Nanobody changes against a DUF2442 protein from Aureimonas

The most distinctive residue of this site is an aspartate on a strand, beside a hydrophobic patch formed largely by helices. The target is a DUF2442 domain-containing protein from an unclassified Aureimonas, possibly just one domain of it, and the binder is a 120-residue nanobody. Everything said here about structures and binding comes from computational prediction, not measurement.

Target sequence: MTYRIQQAHALDNHRLRIVWTDGLTGTVDFERFMRTVPIYAALHDPAVFRDVRLYEYGHSIYWMGPDGCEIDICPDVLRAEIDPDVAAWIDTMASDQNRQSAAE

Starting nanobody: QVKLQQSGGGLVQPGGSLRLSCAASESISPHSATGWYRQAPGNQRELVATIGSNGGINYADSVKGRFTISRDNAKNTVYLQMNNLEPGDTAVYYCNLRIFIGPYGSIRYWGQGTQVTVSS

Structure prediction before any mutation:
């Protein structure tokens, strides 16, 4: 995991306002993830989406799912939505089939 | 969806041993990560031991050499063997399962917690 998030909060229309620790600030449209990735379908509920939370040290943002599970998304994946160089890098990492992160 | 049922724990004298178990209700993806965390009253939850998605094992410095994490995939169970226990190990211990969803993210499940008390 290369990027960390300093702040995150929900906007209207399933968008997120994000400040990364390196100073980049941007708006990420989360609709594509909810449409294409089944685990994020619960986020269609605006009350769930607005309760976005930040893990300690900015390793990820997350939402509370059924039975108290925590559903997160990688900061690098979020950054790829606004930075094409990161998008290309993410495609390379997915092809390598490796995740470096451990349970936190 | 996935339930983590913890067992083991209890009261033990300093120098004693305990084994914690954490059983998952479903088969676990081979690319999942698992671990143990603990929380003493008034403190933040802290990492104790992890088995990463690539099989790498890490321990907090405070437990290295005394605790051993292991996993039995046939039983969908993760264990924490705790030896030479100290009063400072007193806490509620939580197991954690993290299931990765491609490059996007993960789902984290927590067990219900198991009290470990090391009395002087």
């Amino acid at each position: 995991m290369t990027y960390r998030i300093q702040q995150a909060h929900a906007l209207d229309n399933h968008r997120l306002r994000i400040v990364w620790t390196d100073g980049l600030t941007g708006t990420v449209d989360f609709e594509r993830f909810m449409r294409t990735v089944p685990i994020y379908a619960a986020l269609h509920d605006p009350a769930v989406f607005r309760d976005v939370r930040l893990y300690e040290y900015g390793h990820s943002i997350y939402w509370m799912g059924p039975d108290g599970c925590e559903i997160d998304i990688c900061p690098d994946v979020l950054r790829a939505e606004i930075d094409p160089d990161v998008a290309a890098w993410i495609d390379t990492m997915a092809s390598d089939q490796n995740r470096q992160s451990a349970a936190e | 969806q996935v339930k983590l049922q913890q067992s083991g724990g209890g009261l033990v004298q300093p120098g004693g041993s305990l084994r914690l178990s954490c059983a998952a209700s479903e088969s676990i993806s081979p690319h999942s990560a698992t671990g143990w965390y603990r929380q003493a009253p008034g403190n933040q939850r802290e990492l104790v031991a992890t088995i990463g998605s690539n099989g790498g094992i890490n321990y907090a410095d405070s437990v290295k050499g005394r605790f051993t994490i292991s996993r039995d995939n046939a039983k969908n169970t993760v264990y924490l063997q705790m030896n030479n226990l100290e009063p400072g190990d007193t806490a509620v211990y939580y197991c954690n399962l993290r299931i990765f969803i491609g490059p996007y993210g993960s789902i984290r499940y927590w067990g219900q917690g198991t009290q470990v008390t090391v009395s002087s």

Numbering runs sequentially along each chain, with no antibody scheme. The aspartate is target D72, and the nanobody's CDR3 initially lies along its strand. Binder S106 hydrogen-bonds to D72, binder R98 and R108 form salt bridges with it, and binder Y104 rests on target F33 and V37. Changes are always in the binder, and the residues they contact are the target's. Each mutant is built on the running best and compared with it.

With H31->E/I107->V, predicted affinity is higher. In CDR3, the smaller valine keeps the isoleucine's contacts with target I39 and C69 and adds I71, so it may fit more snugly against the strand. In CDR1, E31 only grazes target R99, where histidine had no consistent partner. The credit can't be divided, and both changes enter the running best.

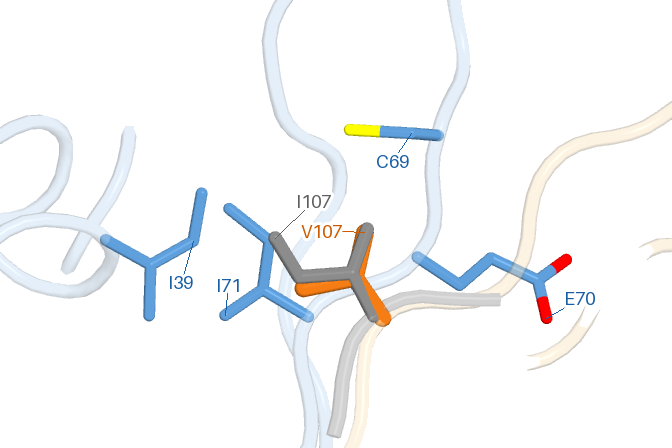
I107->V beside target I39, C69 and I71, with the old side chain gray, the new one orange and the target blue. Dashes in these pictures mark polar contacts in a single prediction; the text goes by what most predictions agree on, which may be fewer bonds.

S53->R/F100->I/G105->F makes predicted affinity much lower, and no reliable complex emerges. S53 in CDR2 and F100 in CDR3 had only brushed the target's tail. Binder G105 sits near target Y40, D72, I73 and C74, where a phenyl ring may find no room, though any of the changes could be responsible.

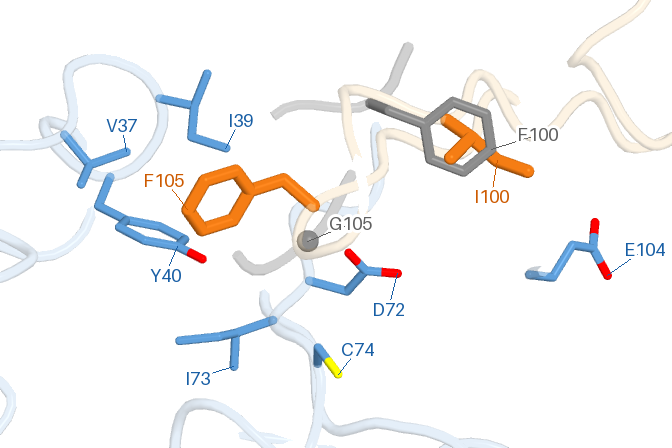
G105->F and F100->I, with target Y40, D72, I73 and C74.

Predicted affinity is much lower for R98->Y/Y104->F. Phenylalanine keeps the packing on target F33 and V37 and the backbone hydrogen bond to C74, and adds V77. Tyrosine at 98 loses the arginine's faint contacts with target D72, A102 and E104. Removing a positive charge near acidic residues could matter, but the contacts don't explain so large a drop.

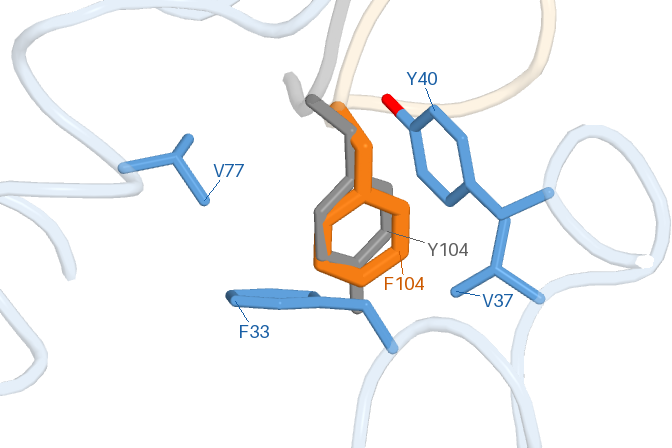
Y104->F among target F33, V37, Y40 and V77.

I101->V/S106->N gives lower predicted affinity. Valine still lies against target I39. Asparagine keeps the backbone bonds to D72 but loses the serine's side-chain hydrogen bond, which suggests that a short hydroxyl suits this spot better than a longer amide.

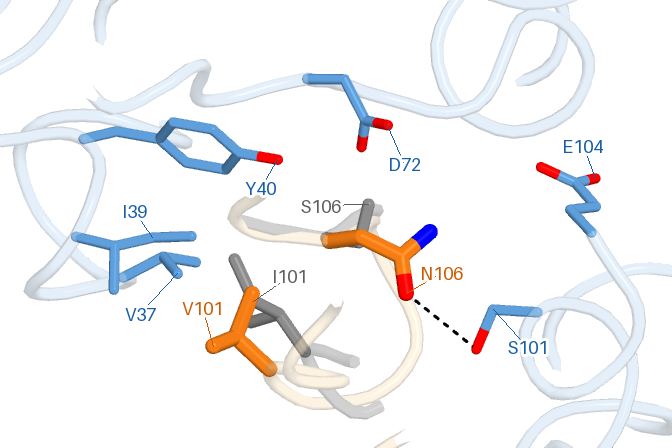
S106->N and I101->V near target D72 and I39.

For F100->L/Y109->K, predicted affinity is lower. Leucine gives up the slight contact that binder F100 had with target R99 and Q100. Lysine touches target C69 as tyrosine did, but binder V107 loses I71. Perhaps the aromatic ring helps seat this end of CDR3.

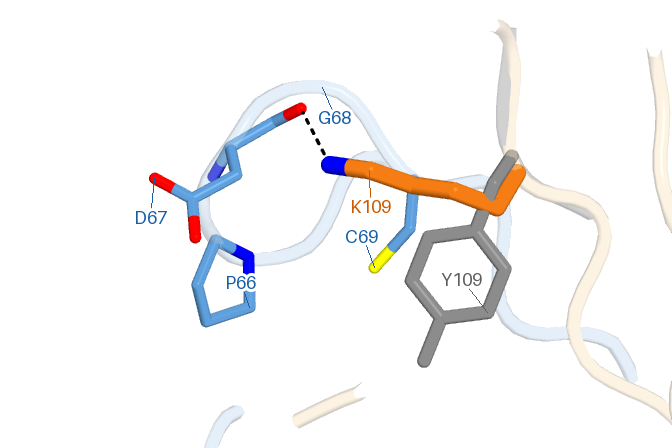
Y109->K next to target P66, D67 and C69.

Y104->D/R108->M leaves predicted affinity much lower, without a dependable docking. Binder Y104 had covered target F33 and V37, a hydrophobic surface that should suit a carboxylate poorly. R108 had paired its backbone with target E70, and methionine also removes a positive charge beside that acidic strand.

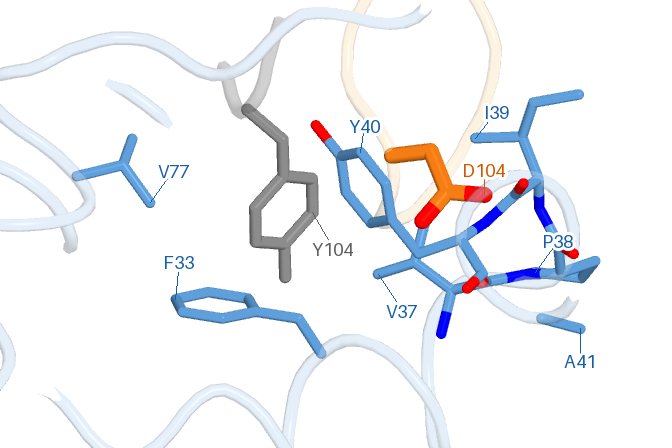
Y104->D laid onto the earlier design's pose, near target F33, V37 and Y40.

Predicted affinity is also much lower with G105->D/S106->R, and the binder's placement becomes uncertain. Glycine had tucked close to target Y40 and the strand, while serine hydrogen-bonded to D72. Arginine complements D72 in charge, but two larger side chains here may crowd the backbone pairing.

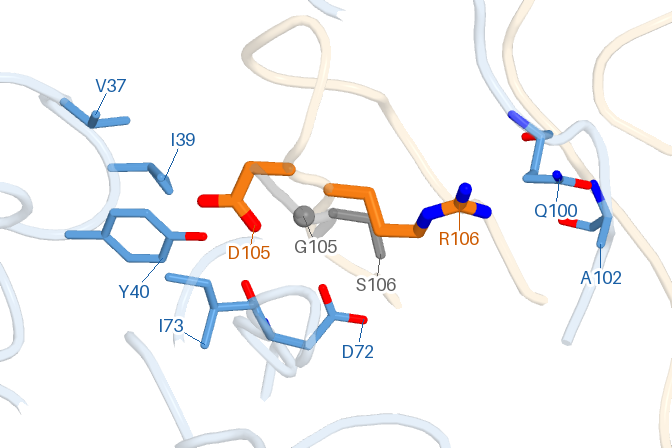
S106->R and G105->D laid onto the earlier design's pose, around target Y40, D72 and I73.

Y104->W/S106->D results in much lower predicted affinity. Tryptophan retains target F33, V37 and the C74 backbone bond, and also reaches Y40. Aspartate keeps the backbone bonds to D72 but replaces the serine's hydrogen bond with a nearby like charge. That repulsion is a plausible cause, although it isn't isolated.

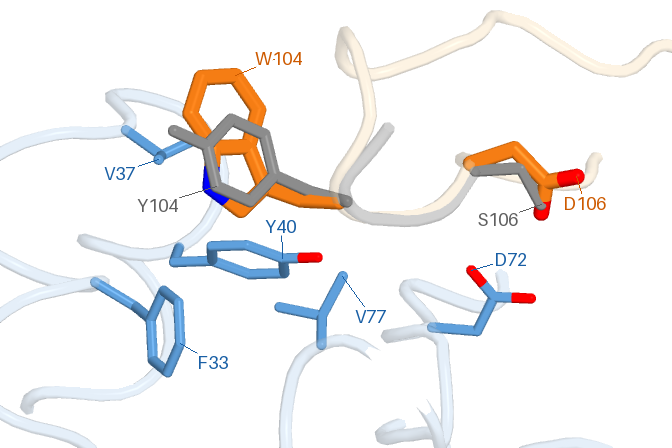
Y104->W and S106->D with target F33, V37, Y40 and D72.

With S32->H/I101->L, predicted affinity comes out higher. Isoleucine rested on target I39 alone, whereas leucine spans V37, I39 and Y40, and binder Y104 now also meets T36. Branching farther from the backbone seems to let leucine cover more of the patch. Position 32 in CDR1 has no stable contact either way. Both changes are carried forward.

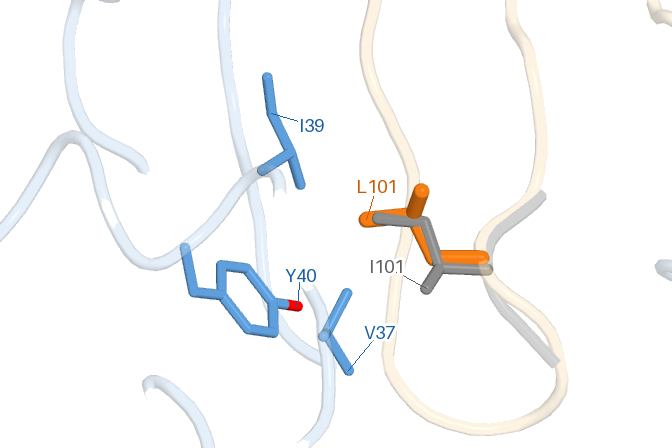
I101->L against target V37, I39 and Y40.

The mutant G52->E/Y104->S has much lower predicted affinity. By now binder Y104 nestles among target F33, T36, V37, Y40 and V77. Serine preserves only the backbone bond to C74, probably leaving that pocket unfilled. Position 52 in CDR2 makes no lasting contact before or after.

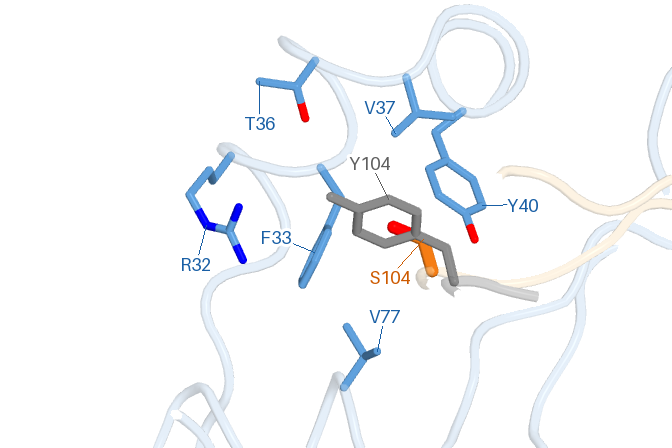
Y104->S amid target F33, T36, V37, Y40 and V77.

For F100->W/R108->D, predicted affinity is much lower and no trustworthy pose is found. Binder F100 had no regular partner, while R108 lay on target Y55 and paired with the E70 backbone. An aspartate there would likely be repelled by E70 and D72, and the bulkier tryptophan could also disturb the loop.

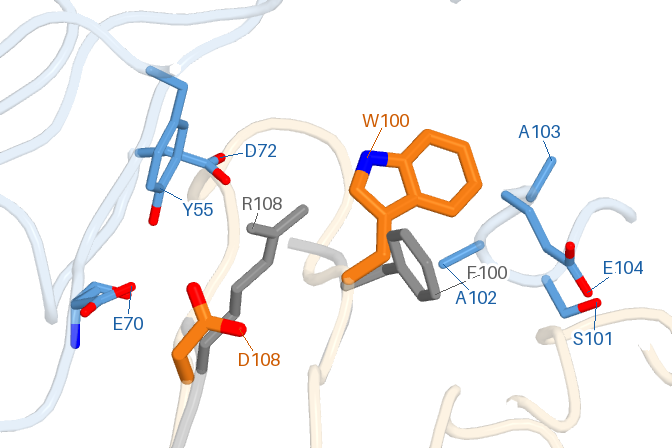
F100->W and R108->D laid onto the earlier design's pose, near target Y55, E70 and D72.

G52->K/Y104->W/R108->Y yields lower predicted affinity. Lysine finds no partner, and tryptophan keeps most of the pocket but misses target V77. Y108 keeps the E70 backbone bond and leans on D72 instead of Y55. Binder L101 also loses V37, and S106 its side-chain bond to D72, so the new rings may be nudging their neighbors out of place.

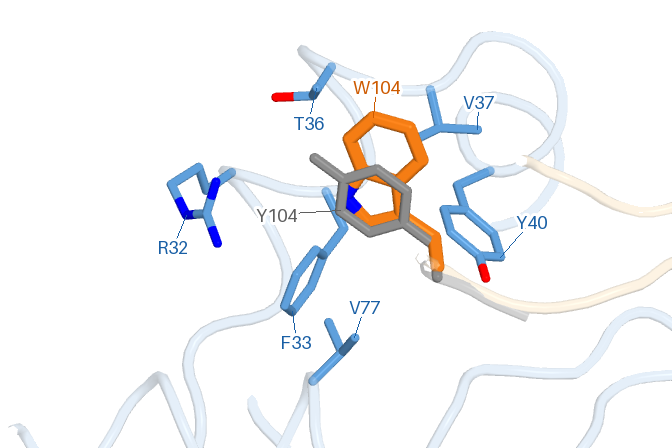
Y104->W with target F33, T36, V37, Y40 and V77.

Predicted affinity is higher for P30->G/G52->A/P103->I. In the running best, binder P103 only skimmed target C74 and V77. Isoleucine settles against A94, plausibly adding hydrophobic contact with that helix. A52 gains a light touch on target S101, and position 30 in CDR1 stays out of contact. No change is isolated, and all three join the running best.

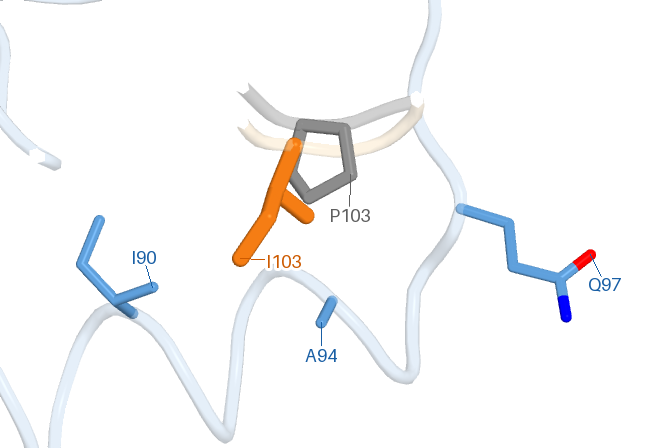
P103->I near target I90, A94 and Q97.

E31->N/H32->S/R108->H brings lower predicted affinity. The CDR1 positions have no consistent contacts in either form. Binder R108 had hydrogen-bonded to target Y55 and formed a salt bridge with D72. Histidine, shorter and mostly neutral, keeps the E70 backbone bond but otherwise offers only a hydrogen bond to D72. The binder shifts, S106 loses its side-chain bond to D72, and V107 loses I71.

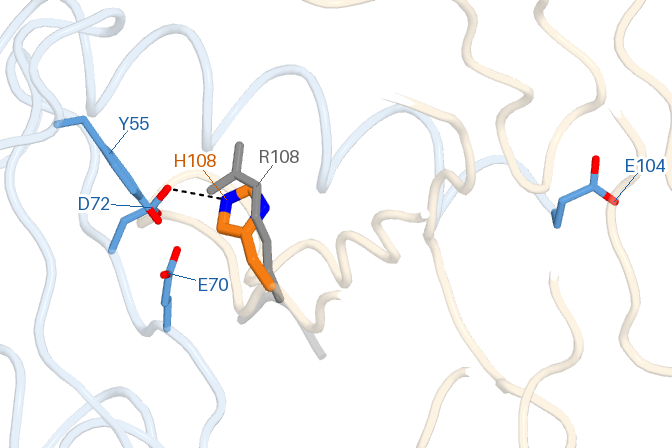
R108->H in the triple mutant, with target Y55, E70 and D72.

With E31->N/R108->H, predicted affinity is again lower, so the previous drop doesn't require the change at 32. N31 has no partner, and H108 retains only the backbone bond to target E70. The pose moves and binder S106 again loses its side-chain bond to D72. This points toward the missing arginine, though E31->N is present both times.

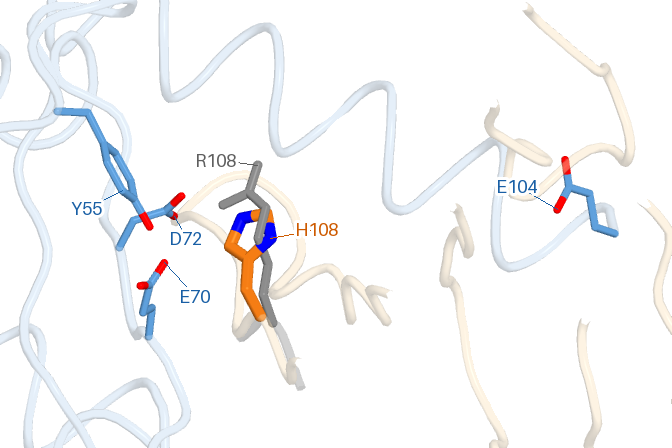
R108->H in the double mutant, with target Y55, E70 and D72.

N96->G/Y109->R shows lower predicted affinity. Position 96, at the base of CDR3, stays out of contact, and arginine still touches target C69. However, binder V107 loses I71, and R108 loses its links to Y55 and D72. The I71 loss also accompanied lysine at 109, hinting that tyrosine supports its neighbors, although glycine could loosen the loop too.

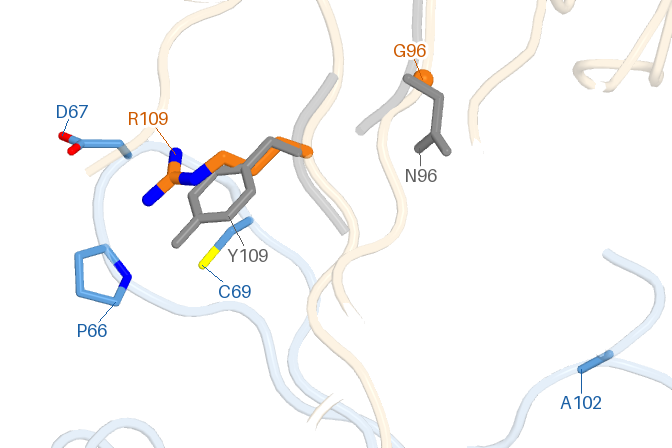
Y109->R and N96->G, with target P66, D67 and C69.

Predicted affinity is much lower with E31->I/Y104->M/R108->M. Position 31 remains without a partner. M104 keeps target F33, Y40, V77 and the C74 bond and adds I73, but gives up T36 and V37. M108 holds only the E70 backbone bond. The binder repositions and its L101 leaves the patch entirely, suggesting that flexible methionines anchor the loop less well than the ring and the charge did.

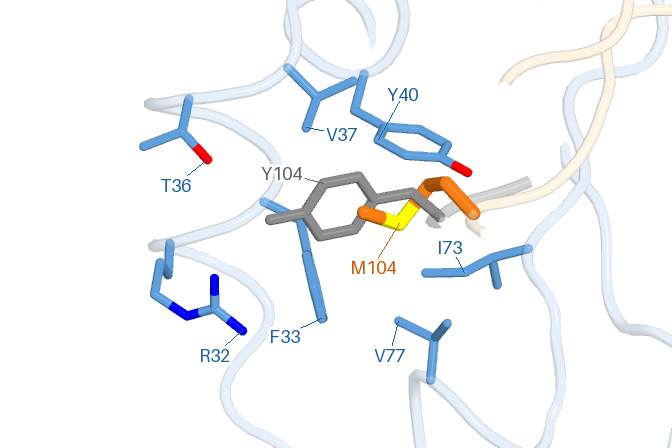
Y104->M among target F33, T36, V37, Y40, I73 and V77.

G102->V/S106->D/V107->I gives much lower predicted affinity and no credible complex. Binder G102 had no firm contact but may help CDR3 turn. Aspartate at 106 would again put a negative charge by target D72, and isoleucine adds bulk where valine met I39, C69 and I71. The starting design docked with that isoleucine, so the other changes are likelier suspects.

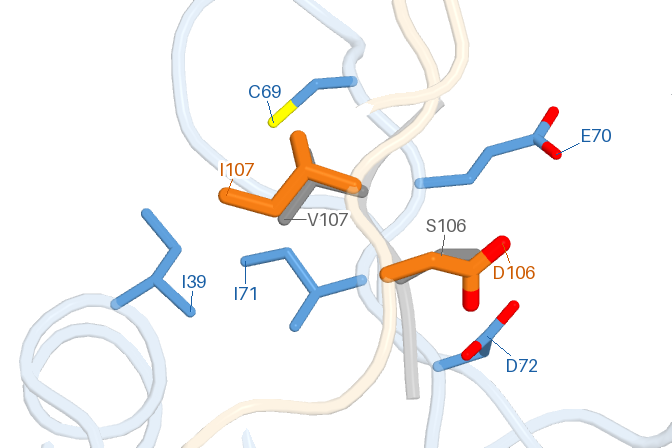
V107->I and S106->D laid onto the earlier design's pose, near target I39, C69, I71 and D72.

The best design overall carries P30->G/H31->E/S32->H/G52->A/I101->L/P103->I/I107->V. Its predicted affinity is much higher than the starting nanobody's, and its interface is modelled with confidence.

Final nanobody: QVKLQQSGGGLVQPGGSLRLSCAASESISGEHATGWYRQAPGNQRELVATIASNGGINYADSVKGRFTISRDNAKNTVYLQMNNLEPGDTAVYYCNLRIFLGIYGSVRYWGQGTQVTVSS

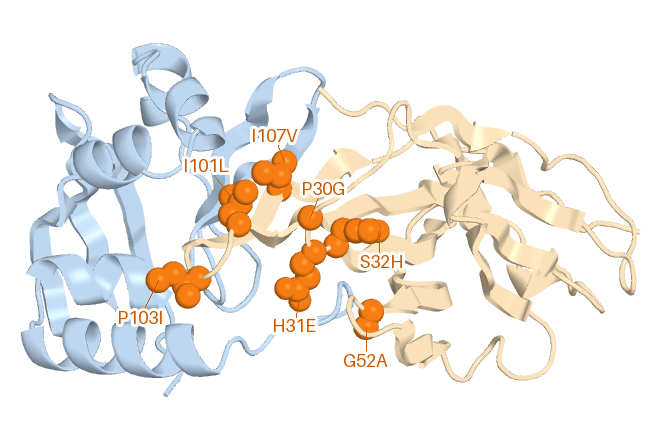
The whole final complex, with the target pale blue, the binder pale orange and side chains that differ from the start as orange spheres.

For this target, the predictions favor a CDR3 whose backbone at 104, 106 and 108 pairs with target C74, D72 and E70. On the polar side, they favor a small hydroxyl at binder 106 for D72 and arginine at 108 to reach both D72 and Y55, with framework W110 hydrogen-bonding to E70.

On the hydrophobic side, they favor tyrosine at binder 104 in the pocket of target F33, T36, V37, Y40 and V77. Around it go leucine at 101 over V37, I39 and Y40, isoleucine at 103 against A94, valine at 107 on I39, C69 and I71, and tyrosine at 109 on C69. The CDR1 and CDR2 changes make little direct contact, so their contribution is unclear.

The predictions disfavor acidic residues at binder 106 or 108, small or charged ones at 104, basic ones at 109, and larger side chains in place of G102 or G105. Every mutant had several changes, so each preference is an inference from the combinations tried.